# Mutating a nanobody against an EVE domain

An exposed β-strand and a glycine-rich loop pose a similar chemical problem: much of what they offer is backbone, whose polar groups need well-placed partners once water is displaced. This site, on an EVE domain-containing protein from Actinoplanes, combined such strands and loops with aromatic, aliphatic and charged side chains. All structures and binding effects described here were computed, and none was measured.

Target sequence: MAHWLFQHNPARGHCGDGDWTIRRYRDRIAAGDEVALWHSGPAGGVVAMGAIVSDPHEIPGGTAVGLRFDRWHGISRAELRFDTRFRDALILRMPAGGNPFPLEPGHWRALAERL

Starting nanobody (VHH): QVQLVESGGGLVQAGGSLRLSCAASGRTSSVPLIGWFRQAQGKEREFVATISRSFGITYYTNSVKGRFTISRDDATNTVYLQMNSLKPEDTAIYYCAATRNFFGENVEEAKLYDYWGQGTQVTVSS

Predicted starting complex, target first:
Amino acid sequence: MAHWLFQHNPARGHCGDGDWTIRRYRDRIAAGDEVALWHSGPAGGVVAMGAIVSDPHEIPGGTAVGLRFDRWHGISRAELRFDTRFRDALILRMPAGGNPFPLEPGHWRALAERL
Amino acid sequence: QVQLVESGGGLVQAGGSLRLSCAASGRTSSVPLIGWFRQAQGKEREFVATISRSFGITYYTNSVKGRFTISRDDATNTVYLQMNSLKPEDTAIYYCAATRNFFGENVEEAKLYDYWGQGTQVTVSS
């Protein structure tokens, strides 16, 4: 079971359940994996957790996976920058990358224990 | 499954105040937004205010900004709408609503909300 993070700019319309395009890791991401939703911008951080509910598939916008978020809970970027289990996560070091961002087990535990 | 129950409506004179409550139960963690719509007789339901679960970010329609305040109490799973400086045009049935999705600039669209309360009447007399 792998863990993933998807980034979204909340000023730019809808985000939530449904198909999300992916730019990388098509051979690794799969249904049953777990996911966190990251909002960029001034009130940034993790805003939800949930699951990948489909394998990669083609839609008009490219390759996508289905996401379903069932735990809306805020964990601020400021808090996570100082958490020794999360501060080296790719979203904090290289936020310009495209979706998805892989999470190591320690990154995921830091999020999950804050539920 | 999220259930929403409104309370706090009533009759008030123009310039007065009311506080509406929306008690939420069920899988409340699964909804990012809980808020308020209202419907005056003969009109479409219109957005009033909503608040996000994650960081308490608030959204208001322009006609209520500065007069209405939405807030949330996580210990009781209750969302409040404090309505001050009430006007006759605020007269409506007020509905609590929640959605499973976050809609940035589209938070105002009633059809995108999945769960609705029964409504509470607010009447503002001249």

Numbering runs sequentially along each chain, without an antibody scheme. In the starting model, the binder's CDR1 lay against target W72, CDR2 reached W72, V47 and G74 to S76, and CDR3 met H14, C15, D17, H39 and W72. Each design was made from the best one so far, called the baseline, and compared with it.

## Design 1: R27K and F102Y

Binder R27, in CDR1, grazed target D70. F102, in CDR3, made a backbone hydrogen bond with target C15 and lay against H39 and W72. The modelled interaction of the double mutant gained strength over the baseline, and both mutations were kept.

K27 had no persistent contact. Y102 preserved the phenylalanine's interactions and added packing against C15, while binder R53 lost its hydrogen bond to the target W72 backbone. A snugger ring may explain the gain, although neither mutation was tested alone.

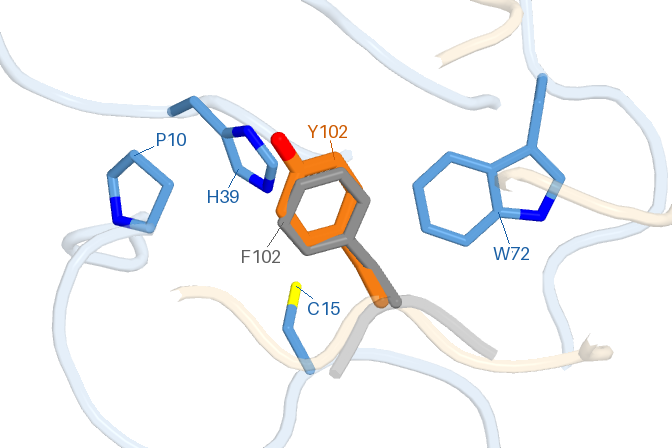
F102Y near target P10, C15, H39 and W72, with the old side chain gray, the new one orange and target residues blue. The close-ups each come from a single predicted structure, whose polar contacts are dashed; the description keeps to bonds found in a majority of the models.

## Design 2: S29Y and G104Y

S29 in CDR1 paired backbone to backbone with target W72, and G104 in CDR3 brushed target P10 and G13. With both mutations made, predicted recognition of the target deteriorated sharply, and the baseline stood.

No reliable pose emerged. Either tyrosine could have crowded a place where a small residue let the chains approach closely.

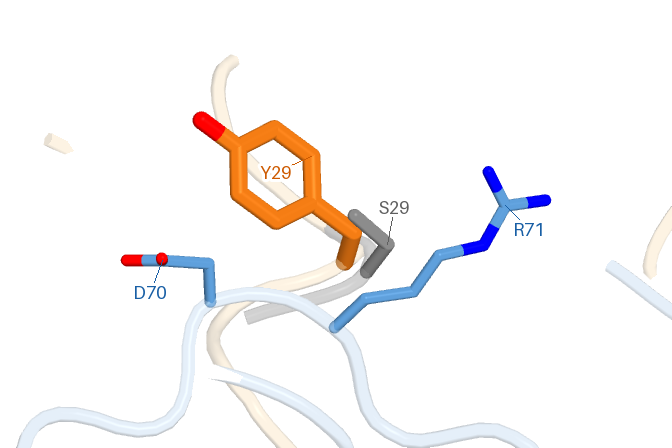
S29Y, laid onto the baseline pose, near target D70 and R71.

## Design 3: L112E

L112, late in CDR3, had no lasting contact with the target. The L112E form was predicted to grip more tightly and became the baseline.

E112 made no lasting contact either, though binder R53 regained its hydrogen bond to the target W72 backbone. An indirect effect on loop conformation is possible, but contacts at position 112 did not explain the gain.

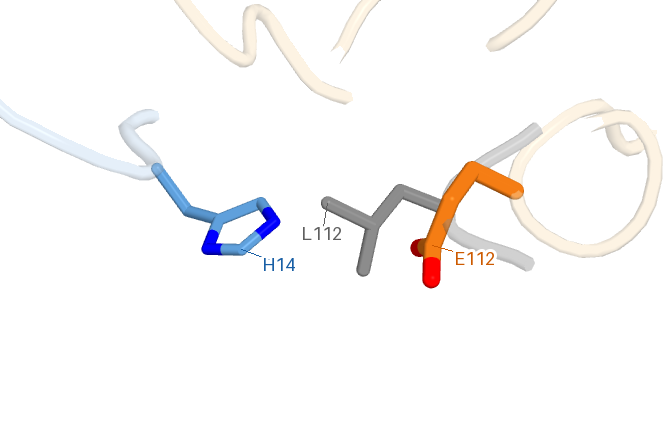
L112E, shown with target H14.

## Design 4: R100K and N101S

In CDR3, R100 formed a salt bridge with target D17 and a hydrogen bond to the F69 backbone, close to the like charge of target R68. Its neighbour N101 skimmed target C15, G16 and D17. The pair was predicted to be highly detrimental to binding and was dropped.

The binder could not be placed with confidence. Lysine kept the charge, so the reach and hydrogen-bonding geometry of arginine may have mattered, though N101S could also have been responsible.

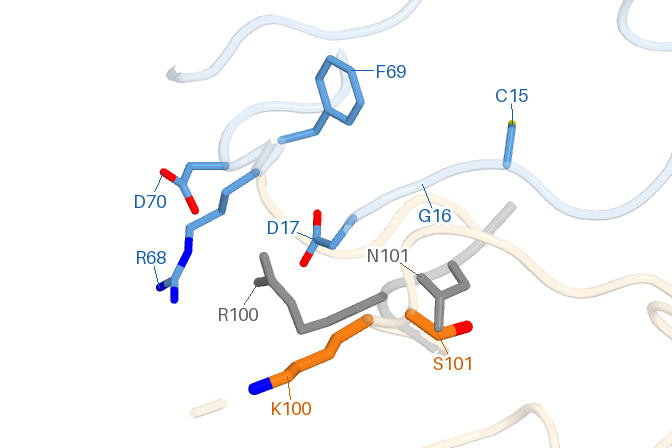
R100K and N101S, laid onto the baseline pose, near target C15 to D17 and R68 to D70.

## Design 5: Y102K

In this baseline, binder Y102 rested against target C15 and shared a backbone hydrogen bond with it. With Y102K installed, the nanobody was computed to be a far inferior binder, so tyrosine stayed.

There was no trustworthy pose to inspect. Lysine can make the same backbone bond, which points to the side chain: a flexible cation was probably a poor substitute for a flat ring.

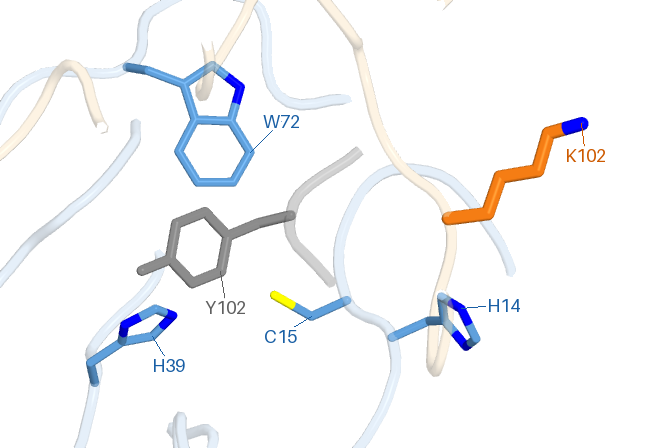
Y102K, laid onto the baseline pose, near target H14, C15, H39 and W72.

## Design 6: F103N and E105L

In CDR3, F103 leaned on target H14, while E105 only just reached target A11. The prediction was that these mutations weakened binding, and neither was kept.

N103 merely grazed target G13 and H14, and L105 did the same at A11 and R12. Losing the aromatic face against histidine was a plausible cost, although the leucine may have contributed.

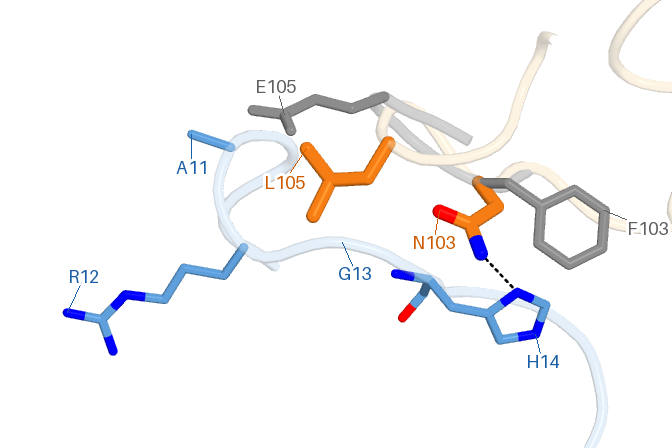
F103N and E105L beside target A11, R12, G13 and H14.

## Design 7: P32F and N106D

P32 in CDR1 sat against target W72, whereas N106 in CDR3 had no regular partner on the target. The variant's computed interaction lost much of the baseline's strength, and it was set aside.

Its pose was uncertain. Proline offers a compact, rigid surface to an indole, and phenylalanine may have been too large, but the new charge at 106 cannot be excluded as a cause.

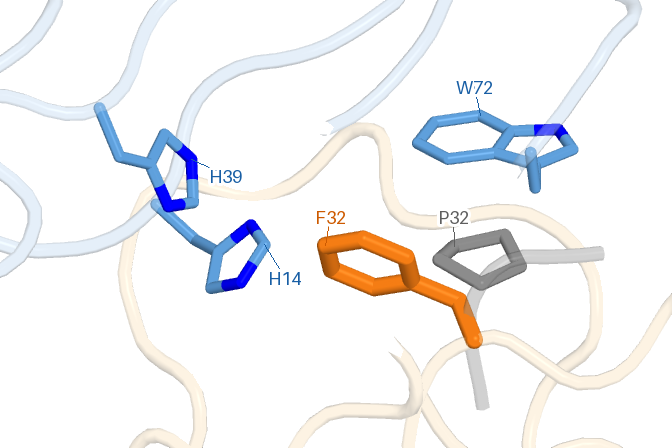
P32F with target H14, H39 and W72.

## Design 8: S30G and R100H

S30 in CDR1 lightly touched target F69, D70 and W72, and binder R100 linked target D17 with the F69 backbone. With these mutations, recognition was expected to deteriorate severely, so the baseline remained.

No dependable complex was obtained. Histidine is shorter than arginine and mostly neutral, so it would struggle to keep the salt bridge, and glycine may also have loosened CDR1.

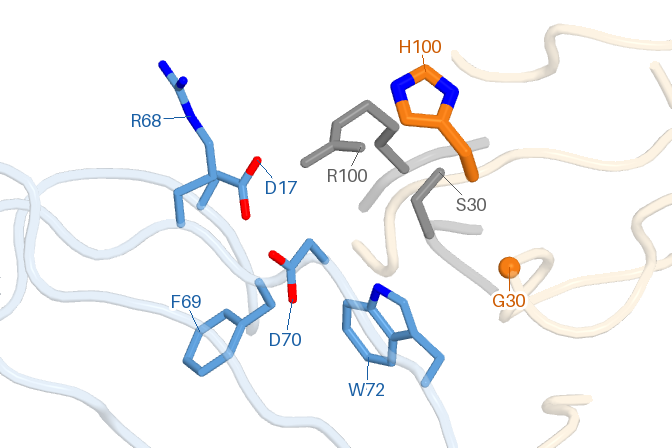
R100H and S30G with target D17, R68, F69, D70 and W72.

## Design 9: R100S and E105S

Serines replaced binder R100, the partner of target D17 and F69, and binder E105, which brushed target A11. This form was predicted to grip far less tightly and was discarded.

Its placement was again unresolved. Serine has neither the charge nor the length of arginine. The lysine, histidine and serine results together suggested a need for R100, although each came with a second mutation.

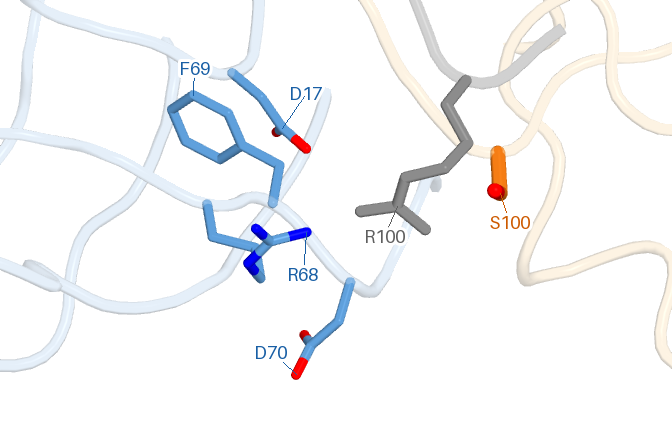
R100S with target D17, R68, F69 and D70.

## Design 10: S29T and S54A

Binder S29 paired with the backbone of target W72. S54, in CDR2, packed against target V47 and hydrogen-bonded to the backbones of V47 and G74. Together the mutations were predicted to be beneficial for binding, and this design became the baseline.

T29 kept the W72 pairing, added a hydrogen bond to the target D70 backbone and packed against R71. A54 retained only the V47 packing. Elsewhere, binder E105 gained a hydrogen bond to the target G13 backbone, while binder R53 lost its bond to W72. Threonine's β-branch suits extended backbone and may have firmed up the pairing, but the two mutations' contributions were not separated.

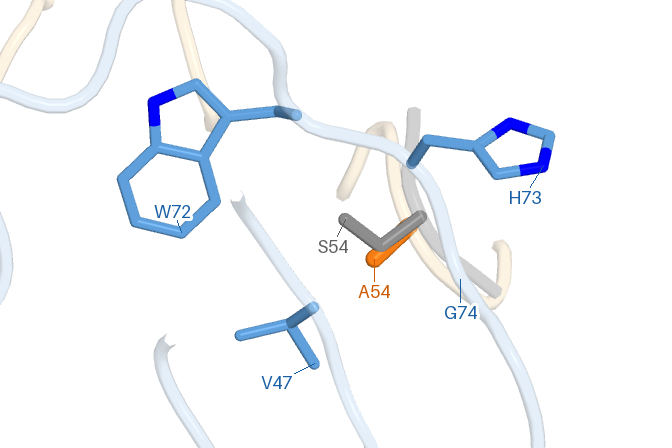
S54A with target V47, W72, H73 and G74.

## Design 11: E105L

Binder E105 now lay along target R12 and hydrogen-bonded to the G13 backbone. With E105L installed alone, the nanobody was modelled as a much inferior binder, and glutamate was retained.

L105 made only glancing contact with target A11. Its side chain cannot accept a hydrogen bond, and it also gave up a negative charge that probably suited the neighbourhood of R12.

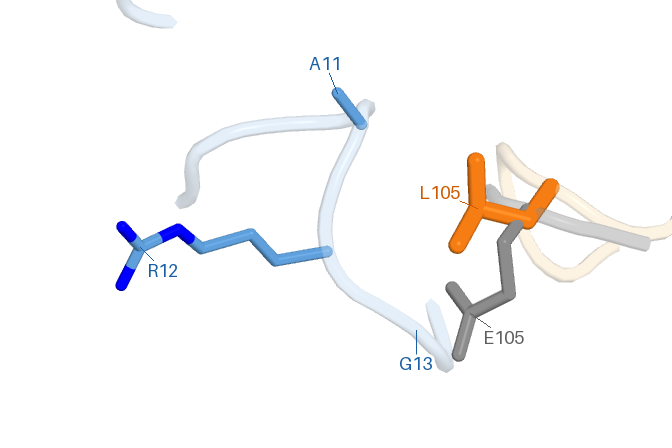
E105L beside target A11, R12 and G13.

## Design 12: F55Y and I57V

F55 in CDR2 nestled among target G44, G45, V47, G74, I75 and S76, while binder I57 made no stable contact. The calculation suggested that the pair greatly weakened binding, and it was not carried forward.

No convincing pose was found. A ring so closely surrounded may have had no room for a hydroxyl, though I57V could have disturbed CDR2 itself.

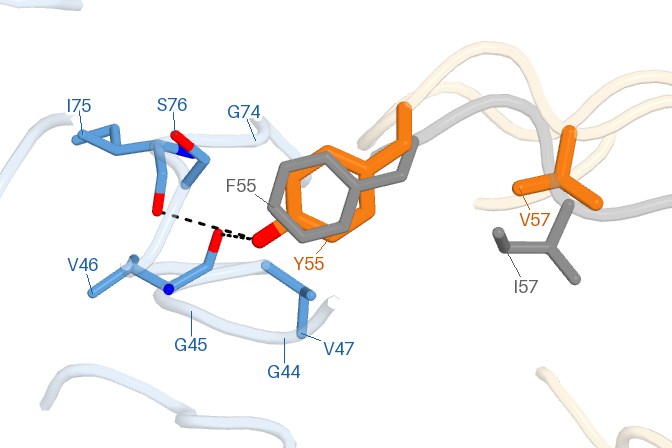
F55Y and I57V with target G44 to V47 and G74 to S76.

## Design 13: F55V and Y102F

Binder F55 covered the patch around target V47 and I75, and binder Y102 engaged target C15 through packing and a backbone bond. The variant's predicted interaction lost a great deal of strength against the baseline, which stayed.

The binding mode was unresolved. Phenylalanine at 102 had supported a pose in the starting design, so suspicion fell mainly on valine being too small for the patch.

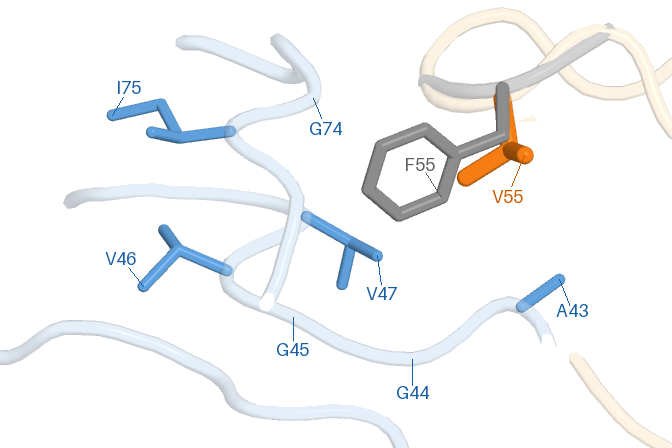
F55V, laid onto the baseline pose, near target A43 to V47, G74 and I75.

## Design 14: F103M

Binder F103 lay over target G13 and H14. With F103M made, computed recognition deteriorated, and phenylalanine was kept.

Methionine only skimmed those residues. The binder also lost the T29 hydrogen bond to target D70, a salt bridge that R100 made with D70 in this baseline, and Y102 packing against target C15. As asparagine had hinted, a flat ring probably suited H14, and hydrophobicity alone seemed insufficient.

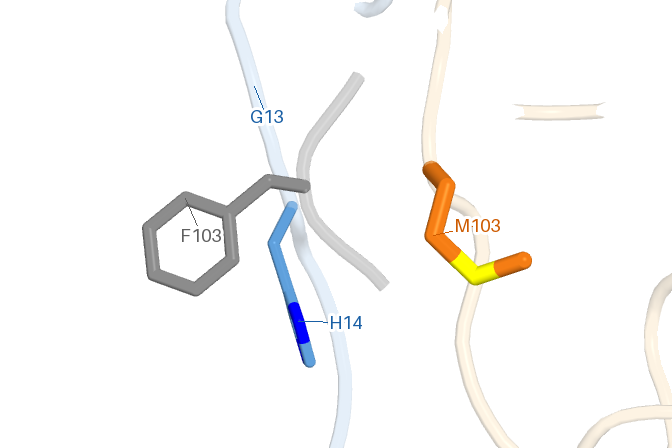
F103M beside target G13 and H14.

## Design 15: E105F

Phenylalanine replaced binder E105, which contacted target R12 and bonded to the G13 backbone. The mutation was predicted to be strongly detrimental to binding and was rejected.

F105 did pack against target A11 and R12, but the hydrogen bond was gone. As with leucine, nonpolar surface apparently could not replace the carboxylate.

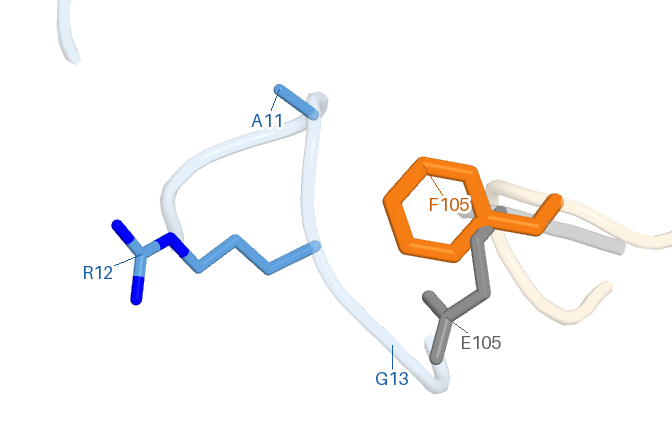
E105F beside target A11, R12 and G13.

## Design 16: R53A and Y102W

R53 in CDR2 rested on target W72, and binder Y102 packed against target C15 and paired with its backbone. With both mutations installed, the nanobody was expected to be a far inferior binder, and the baseline held.

A53 still touched W72, and W102 kept the C15 interactions while reaching target H39 and W72. However, binder R100 lost its salt bridge to target D70, and binder F103 and E105 lost their packing and hydrogen bond, respectively, at target G13. The larger ring may have displaced CDR3, or removing the arginine may have shifted the interface.

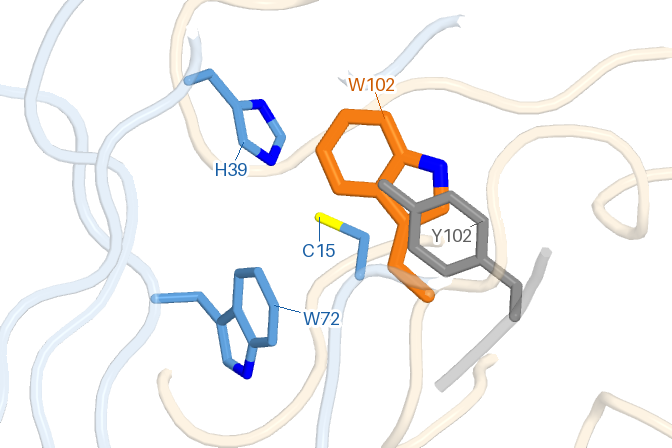
Y102W with target C15, H39 and W72.

## The resulting nanobody: R27K, S29T, S54A, F102Y and L112E

Design 10 was the best overall. Its predicted binding was far better than that of the starting nanobody, and its interface was modelled with confidence.

Final sequence: QVQLVESGGGLVQAGGSLRLSCAASGKTTSVPLIGWFRQAQGKEREFVATISRAFGITYYTNSVKGRFTISRDDATNTVYLQMNSLKPEDTAIYYCAATRNYFGENVEEAKEYDYWGQGTQVTVSS

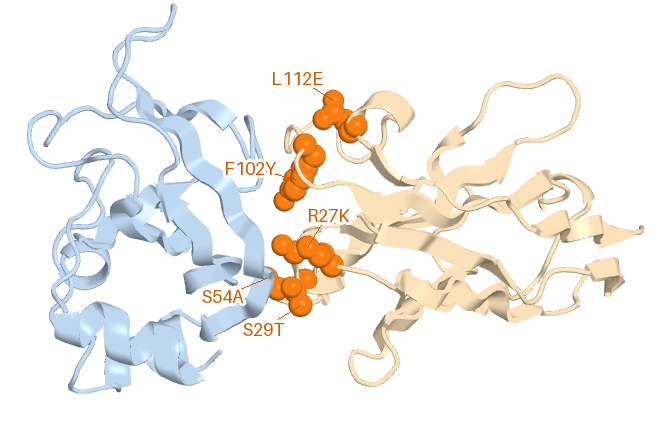
The whole final complex, with the target pale blue, the binder pale orange and side chains that differ from the start as orange spheres.

## What this target wants from a binder

Along the target's strands, the predictions favored a small residue at binder position 29 pairing with the W72 backbone, with binder P32 and R53 packed against that tryptophan. Threonine at 29 did best in company with alanine at 54, and phenylalanine at 55 suited the patch around target V47 and I75. These preferences came from paired mutations, as did that for arginine at 100, which bridged to target D17 and D70.

Single mutations gave firmer evidence in CDR3. The predictions favored tyrosine over lysine at 102 against target C15, phenylalanine at 103 over target H14, and glutamate at 105 beside target R12 and G13. They also preferred glutamate to leucine at 112, without a direct contact to explain it.

The models argued against removing the rings at 102 and 103 or making 105 hydrophobic. More tentatively, they discouraged replacing binder R100 or F55 and adding bulk at 29, 32, 102 or 104. Extra packing at one position did not appear to repay the loss of polar contacts around it.